User: The target is the ferrous iron transporter FeoA-like domain-containing protein.

Target sequence: MEQSILSELAVKGDCKVLKIAGDRAIKKRLLEMGFVKGTEIYVEKVAPLGDPMELVLKGYHLSLRRDEAKHVFIEKL

Starting antibody Fv, heavy (HC) and light (LC) chains each numbered sequentially: VH: QVQLVQSGAEVKKPGASVKVSCKASGYTFTINIINWVRQAPGQGLEWMGWIYLKLGNTNYAQKVQGRVTMTADTSTSTAYMDLRSLRSDDTAVYYCARNPLDEDSYFLISMHVWGQGTTVTVSS VL: DIVMTQTPLSLSVTPGQPASISCKSSQSLLNIFGENWLYWYLQKPGQPPQLLIYEASNRASGVPDRFSGSGSGTDFTLKISRVEAEDVGIYYCMQDTPTSATFGQGTKVEIK

Predicted structure:
């Protein structure tokens, strides 16, 4: 389907994780936060200045800055 | 060496439930995805879903959606697959299988290490 | 779900001769990074499956170089340059996209 990066997904958008790019440190951090292949993500809201993004991963909420989210490649649902 | 050790064989009647365990052991468990795959007698392999042990999030195959629950106990590095409302065509060997744990291999290599299998027989 | 179709379903080979197995997917398995989400497994009699090939063409650790994978998109092939007695079993192709995983029907390889 439509492919994009998480940092560009609109509020109320849903997606699935395809892959993570970037150096080893960022990949490890994002994987440990739950951004594994096939994970569904919902963008709940963004802060007033457009950053950070407030996300819902299955079972929990997390805040992610766009400069981190740009490394998460997604398929829009 | 990473190993997956599964619980023993089960014999069940139609309508019952079965819960199979899969204990992971090895060097590092910061990222641990456990897949469940079954094989009916004389048949091919059928993927049932996966669970991310650290966080408990799951992805189920559509065919078993609604009848399966996959859970994890992170303190024991054990995954569980609970299949409910058993039918005779659920008779199969149930395998757990794990993806590699490192951030470079995870997105390239799929199921790599497999458990020994658990035979579940559903008969009246 | 993505349907995986293997041909042939059974293959009888004289020892030392080559074997070739075809796998076709109902949708492209090529991702935006130029990688194919296509895997080959061997299940020897009485054993769990073992990974042979990942990403269509890469041999897993410890797999002999007589095994090779090729193809892209929807058409994939596993070749065994010289079949040995230890290669008997059922070969499965598998797709593993973000949505789900599915296996082909399997190809039984046996010695003639």

Expert: All structures and binding effects here are computed estimates that only experiments could confirm.

User: The first round is LC I32->A + LC D96->E. I32, in CDR-L1, rests against target Q3 and F73, while D96, in CDR-L3, forms a salt bridge and backbone hydrogen bond with target K37. Is the interaction likely to be reinforced?

Expert: No, it is predicted to be greatly undermined, with no reliable pose. Alanine may leave a hydrophobic gap, or the longer glutamate may misplace the charge.

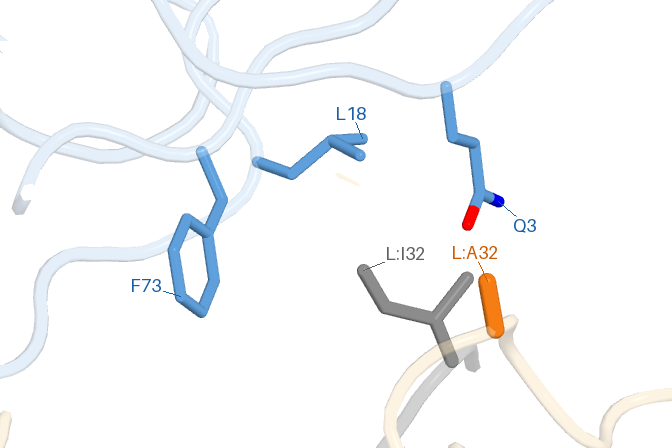
LC I32->A near target Q3, L18 and F73, with the old side chain gray, the new one orange and target residues blue. The close-ups each come from a single predicted structure, whose polar contacts are dashed; the text counts only contacts that most of the models share.

User: In CDR-H2, HC N57 contacts target K58; in CDR-L3, LC P98 contacts target L18 and K37. Is HC N57->D + LC P98->S an improvement?

Expert: No, a large predicted regression, without a dependable pose. Aspartate could suit a lysine neighbor, but serine may sacrifice proline's rigidity and nonpolar surface.

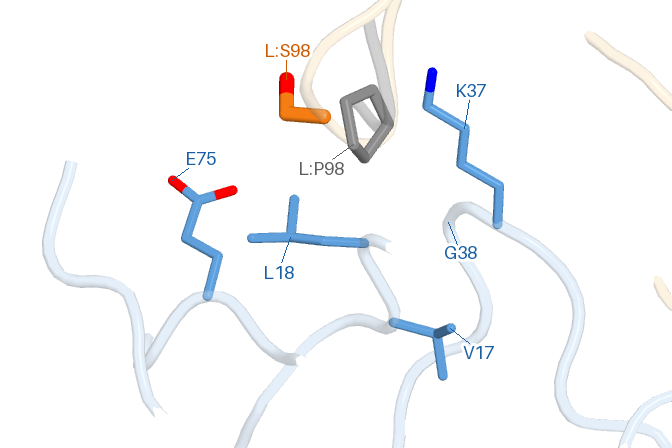
LC P98->S near target V17, L18 and K37.

User: HC L53, in CDR-H2, makes no consistent target contact. Should HC L53->P go into affinity maturation?

Expert: No, it is expected to weaken binding, and its pose is uncertain. Proline may distort the loop beside HC Y52, which hydrogen-bonds to the backbone of target L31.

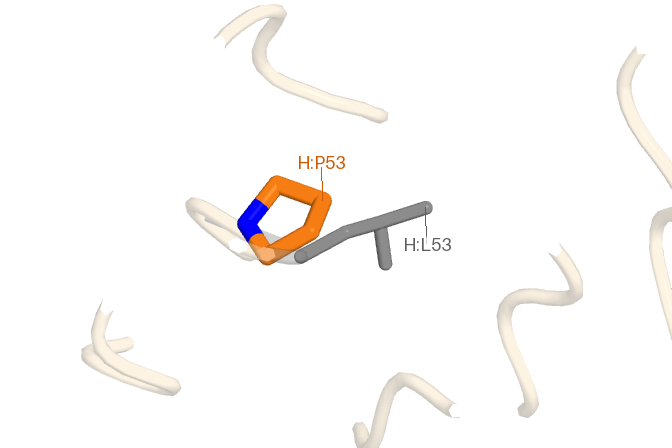
HC L53->P, with no target residue close enough to draw.

User: LC W37, in CDR-L1, only grazes target L18 and K37. Would LC W37->M outcompete the starting design?

Expert: Yes, it is predicted to, and becomes the current lead. M37 settles against target L18 and LC P98 reaches target E75, although LC D96 loses its salt bridge. Flexible methionine probably fits the leucine better than a rigid ring does.

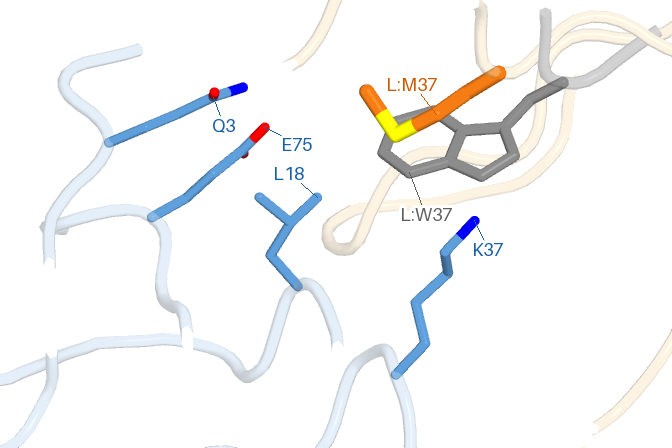
LC W37->M near target L18, K37 and E75.

User: HC Y106, in CDR-H3, leans on target L31. Is HC Y106->Q likely to strengthen the interaction?

Expert: No, predicted binding falls sharply. Q106 still touches L31 and contacts appear elsewhere, including the LC D96 salt bridge, but LC M37 leaves target L18. The helix bearing L31 may prefer an aromatic partner, though the contacts hardly explain so large a drop.

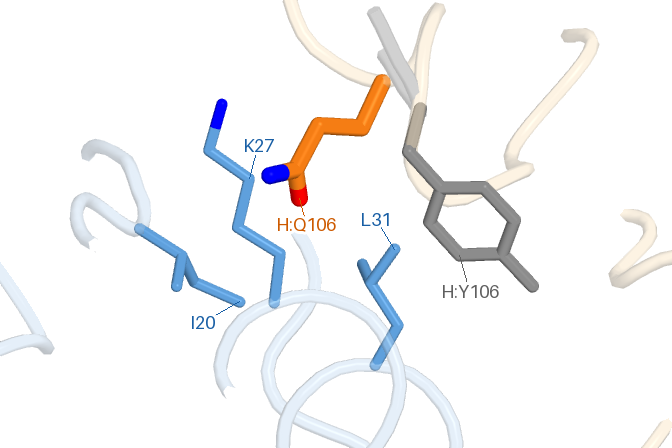
HC Y106->Q near target I20, K27 and L31, with the old binder overlaid on the new pose.

User: Does HC T30->N + HC Y106->E improve binding? T30, in CDR-H1, brushes target E32, and Y106 lies against target L31.

Expert: No, the prediction is a regression. Neither new residue holds a steady contact, though HC K54, L101 and D104 pick up target E32, V36 and R24 respectively. Losing the ring may again be the cost.

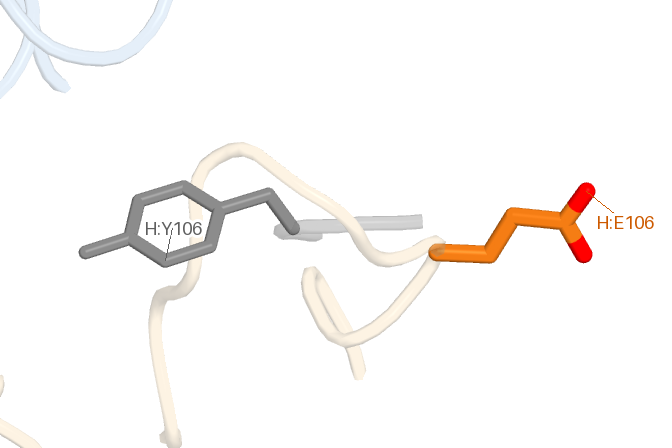
HC Y106->E, with the old binder overlaid on the new pose and no target residue close enough to draw.

User: HC I33, in CDR-H1, sits on target V36, and LC E35, in CDR-L1, forms a salt bridge with target K19. Is HC I33->M + LC E35->Q worth keeping?

Expert: No, modelled binding is far weaker, with no trustworthy pose. Glutamine cancels the charge pairing and methionine may fit V36 poorly; either could be responsible.

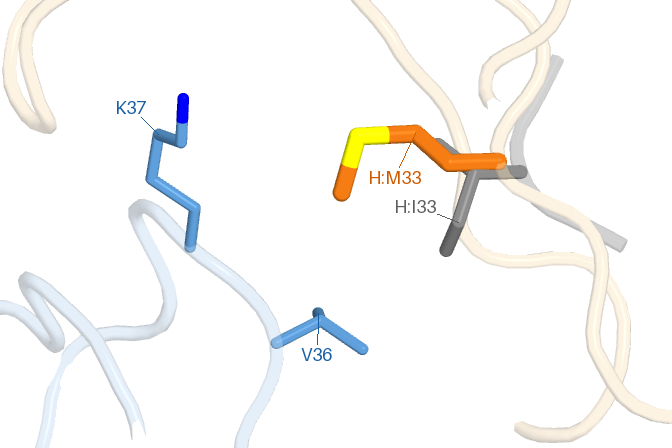
HC I33->M near target V36 and K37.

User: In CDR-L1, LC N31 contacts target L18, while LC E35 pairs with target K19. Would LC N31->Y + LC E35->R outcompete the current lead?

Expert: No, it is expected to lose badly, and no convincing pose emerges. Arginine probably repels K19, and tyrosine may crowd L18.

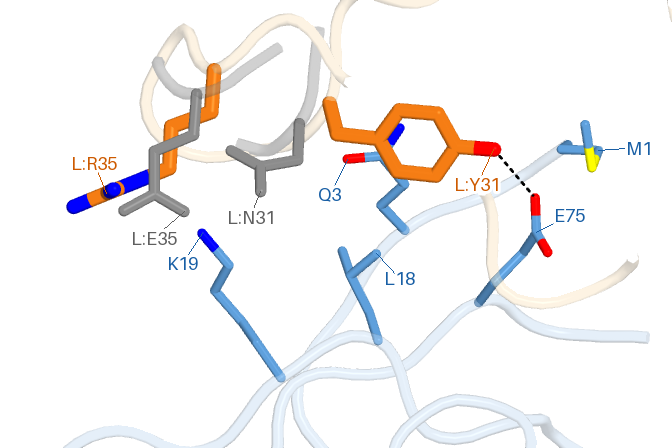
LC N31->Y + LC E35->R near target Q3, L18 and K19.

User: LC F33, in CDR-L1, covers target K19, A21 and F73; LC T97, in CDR-L3, skims target K37. Is LC F33->W + LC T97->I likely to reinforce the interaction?

Expert: No, it is predicted to undermine it severely, leaving the pose unresolved. Tryptophan may be too bulky here, though isoleucine could share the blame.

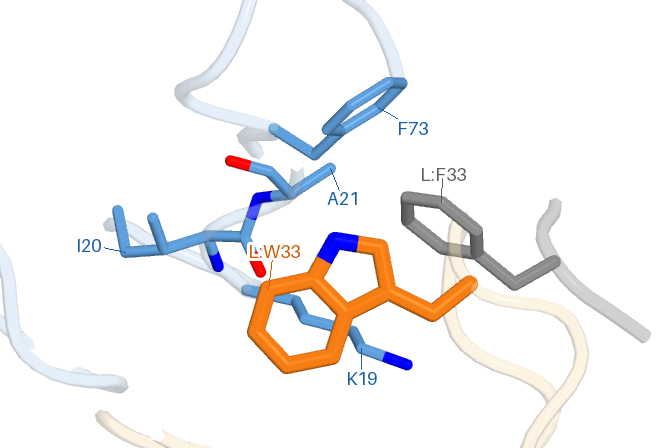
LC F33->W near target K19, A21 and F73, with the variant overlaid on the earlier pose.

User: LC L30, in CDR-L1, just reaches target Q3, and LC P98 now spans target K16, V17, L18, K37 and E75. Is LC L30->F + LC P98->S an improvement?

Expert: No, a steep computed decline, without a reliable pose. Both variants carrying S98 fare poorly, suggesting proline's broad contact matters, but neither isolates it.

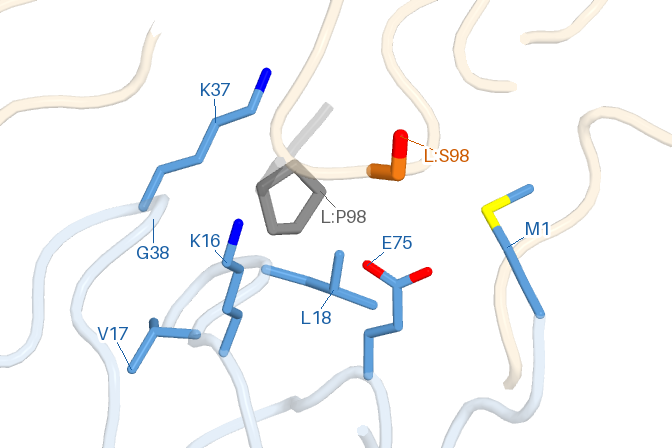
LC P98->S near target K16, V17, L18, K37 and E75.

User: Should LC N31->H + LC F33->Y be carried forward? N31 meets target L18, and F33 meets target K19, A21 and F73.

Expert: No, it is predicted to weaken binding greatly, and the pose is doubtful. Both swaps add bulk where room may be scarce.

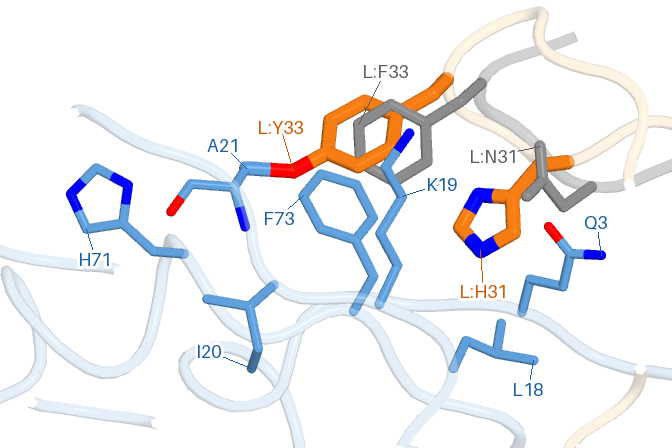
LC N31->H + LC F33->Y near target L18, K19, A21 and F73.

User: With those same residues facing target L18 and the K19, A21 and F73 patch, would LC N31->T + LC F33->L beat the current lead?

Expert: Yes, it is expected to, and both swaps are kept. T31 holds L18, and L33 retains K19 and F73. LC L30 gains a backbone hydrogen bond to target Q3, LC I32 reaches target S4, and LC E55 pairs with K19. Compact side chains may let the loop seat more closely, though neither swap can be credited alone.

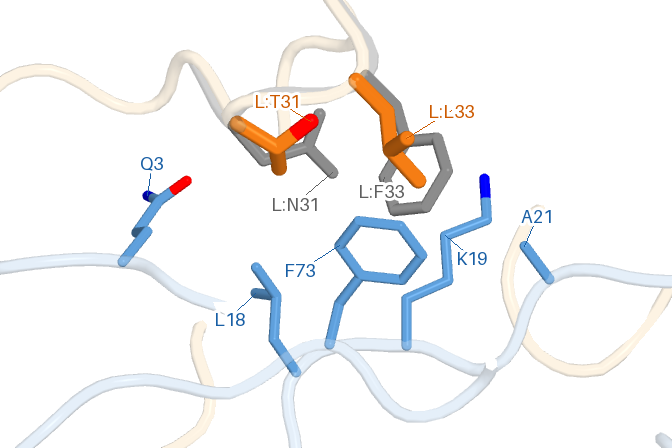
LC N31->T + LC F33->L near target Q3, L18, K19 and F73.

User: HC G56, in CDR-H2, lightly touches target K58, and LC T31 rests on target L18. Is HC G56->R + LC T31->H likely to tighten the interaction?

Expert: No, predicted binding is much weaker. R56 finds no steady partner. H31 keeps L18 and HC N57 gains a hydrogen bond to target T39, but LC L30 and I32 lose target Q3 and S4 respectively. A ring at LC 31 may push the loop away, or arginine may be unwelcome near K58.

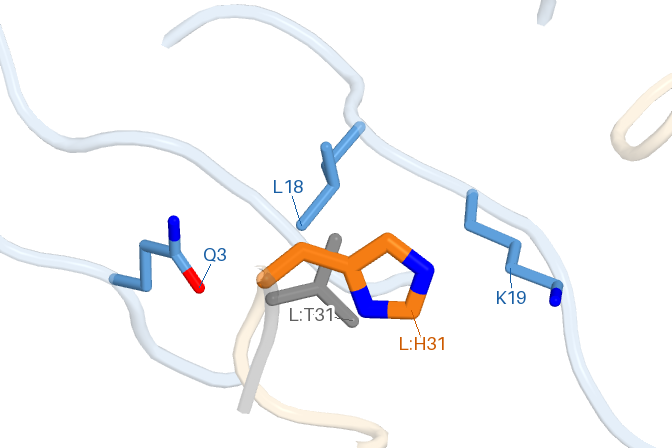
LC T31->H near target Q3, L18 and K19.

User: HC I31, in CDR-H1, makes only glancing contact with target L31. Does HC I31->V improve binding?

Expert: No, predicted binding is about the same, so isoleucine stays. V31 nestles against L31 and HC F107 picks up target L18. Either branched hydrophobic side chain seems adequate.

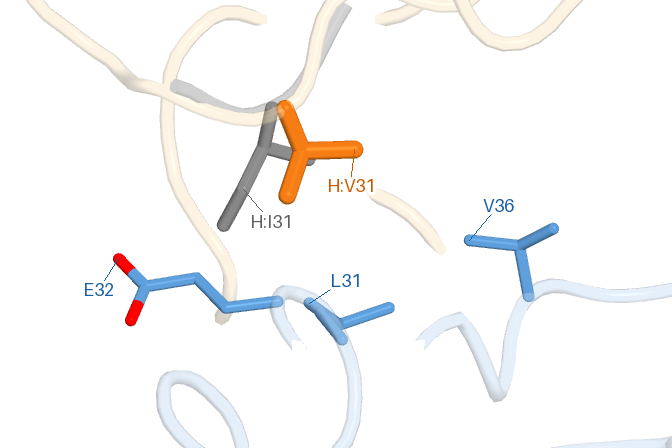
HC I31->V near target L31, E32 and V36.

User: HC F107, in CDR-H3, lies against target K19, I20, L31 and K37, while LC T99, in CDR-L3, grazes target M1, K16 and E75. Should HC F107->E + LC T99->G be adopted?

Expert: Yes, the pair is predicted to boost binding and joins the current lead. E107 forms salt bridges with target K19 and K27, while G99 only brushes K16. LC D96 regains its bridge to K37, and LC E55 loses its own to K19. An acid between two lysines is a plausible reason, though glycine may contribute.

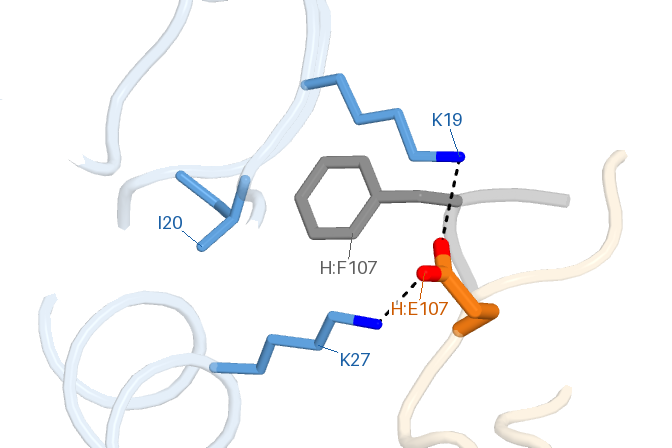
HC F107->E near target K19, I20 and K27, with the old binder overlaid on the new pose.

User: HC N59, in CDR-H2, skims target G38, and LC E35 lies along target K19, forming a salt bridge. Would HC N59->H + LC E35->S outcompete the current lead?

Expert: No, it is expected to lose. H59 only grazes target K16, and S35 scarcely reaches K19. LC E55 pairs with K19 instead, apparently without making up for the lost glutamate.

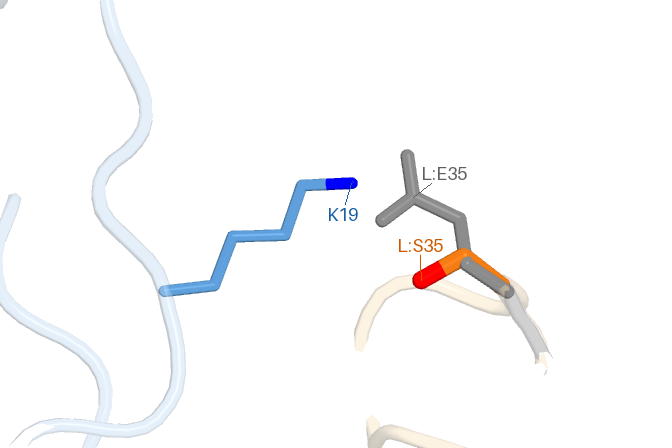
LC E35->S near target K19.

User: Which design is best overall, and what does this target want?

Expert: The best carries LC W37->M, LC N31->T + LC F33->L and HC F107->E + LC T99->G. It has a confidently modelled interface and is predicted to bind far better than the start.

Final sequences: VH: QVQLVQSGAEVKKPGASVKVSCKASGYTFTINIINWVRQAPGQGLEWMGWIYLKLGNTNYAQKVQGRVTMTADTSTSTAYMDLRSLRSDDTAVYYCARNPLDEDSYELISMHVWGQGTTVTVSS VL: DIVMTQTPLSLSVTPGQPASISCKSSQSLLTILGENMLYWYLQKPGQPPQLLIYEASNRASGVPDRFSGSGSGTDFTLKISRVEAEDVGIYYCMQDTPGSATFGQGTKVEIK

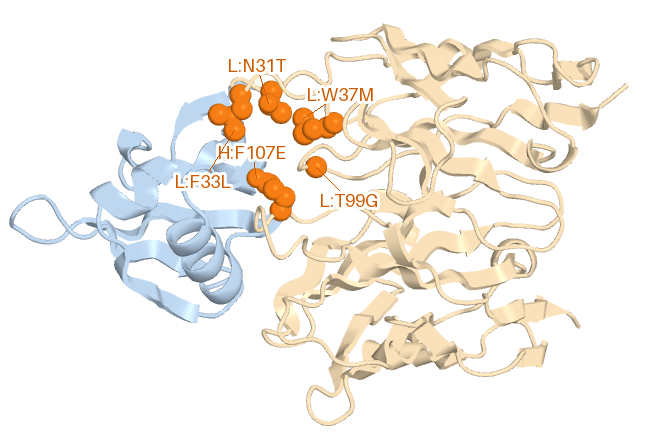
The final complex, with the target pale blue, the binder pale orange and changed side chains as orange spheres.

The predictions favor acids facing the target's basic residues: HC E103 at R24, HC E107 between K19 and K27, LC E35 at K19 and LC D96 at K37.

They also favor compact or flexible side chains along the target's strands: LC T31, M37 and P98 around L18, and LC I32 and L33 against F73. The heavy chain supplies aromatics, with Y106 along the helix bearing target L31, and W50 and Y52 joining I33 around target V36.

They disfavor rings at LC 31, enlarging LC 33, removing the acid at LC 35, serine at LC 98, glutamine or glutamate at HC 106, and proline at HC 53. Most of these swaps appear only in pairs, so their individual effects remain inferences.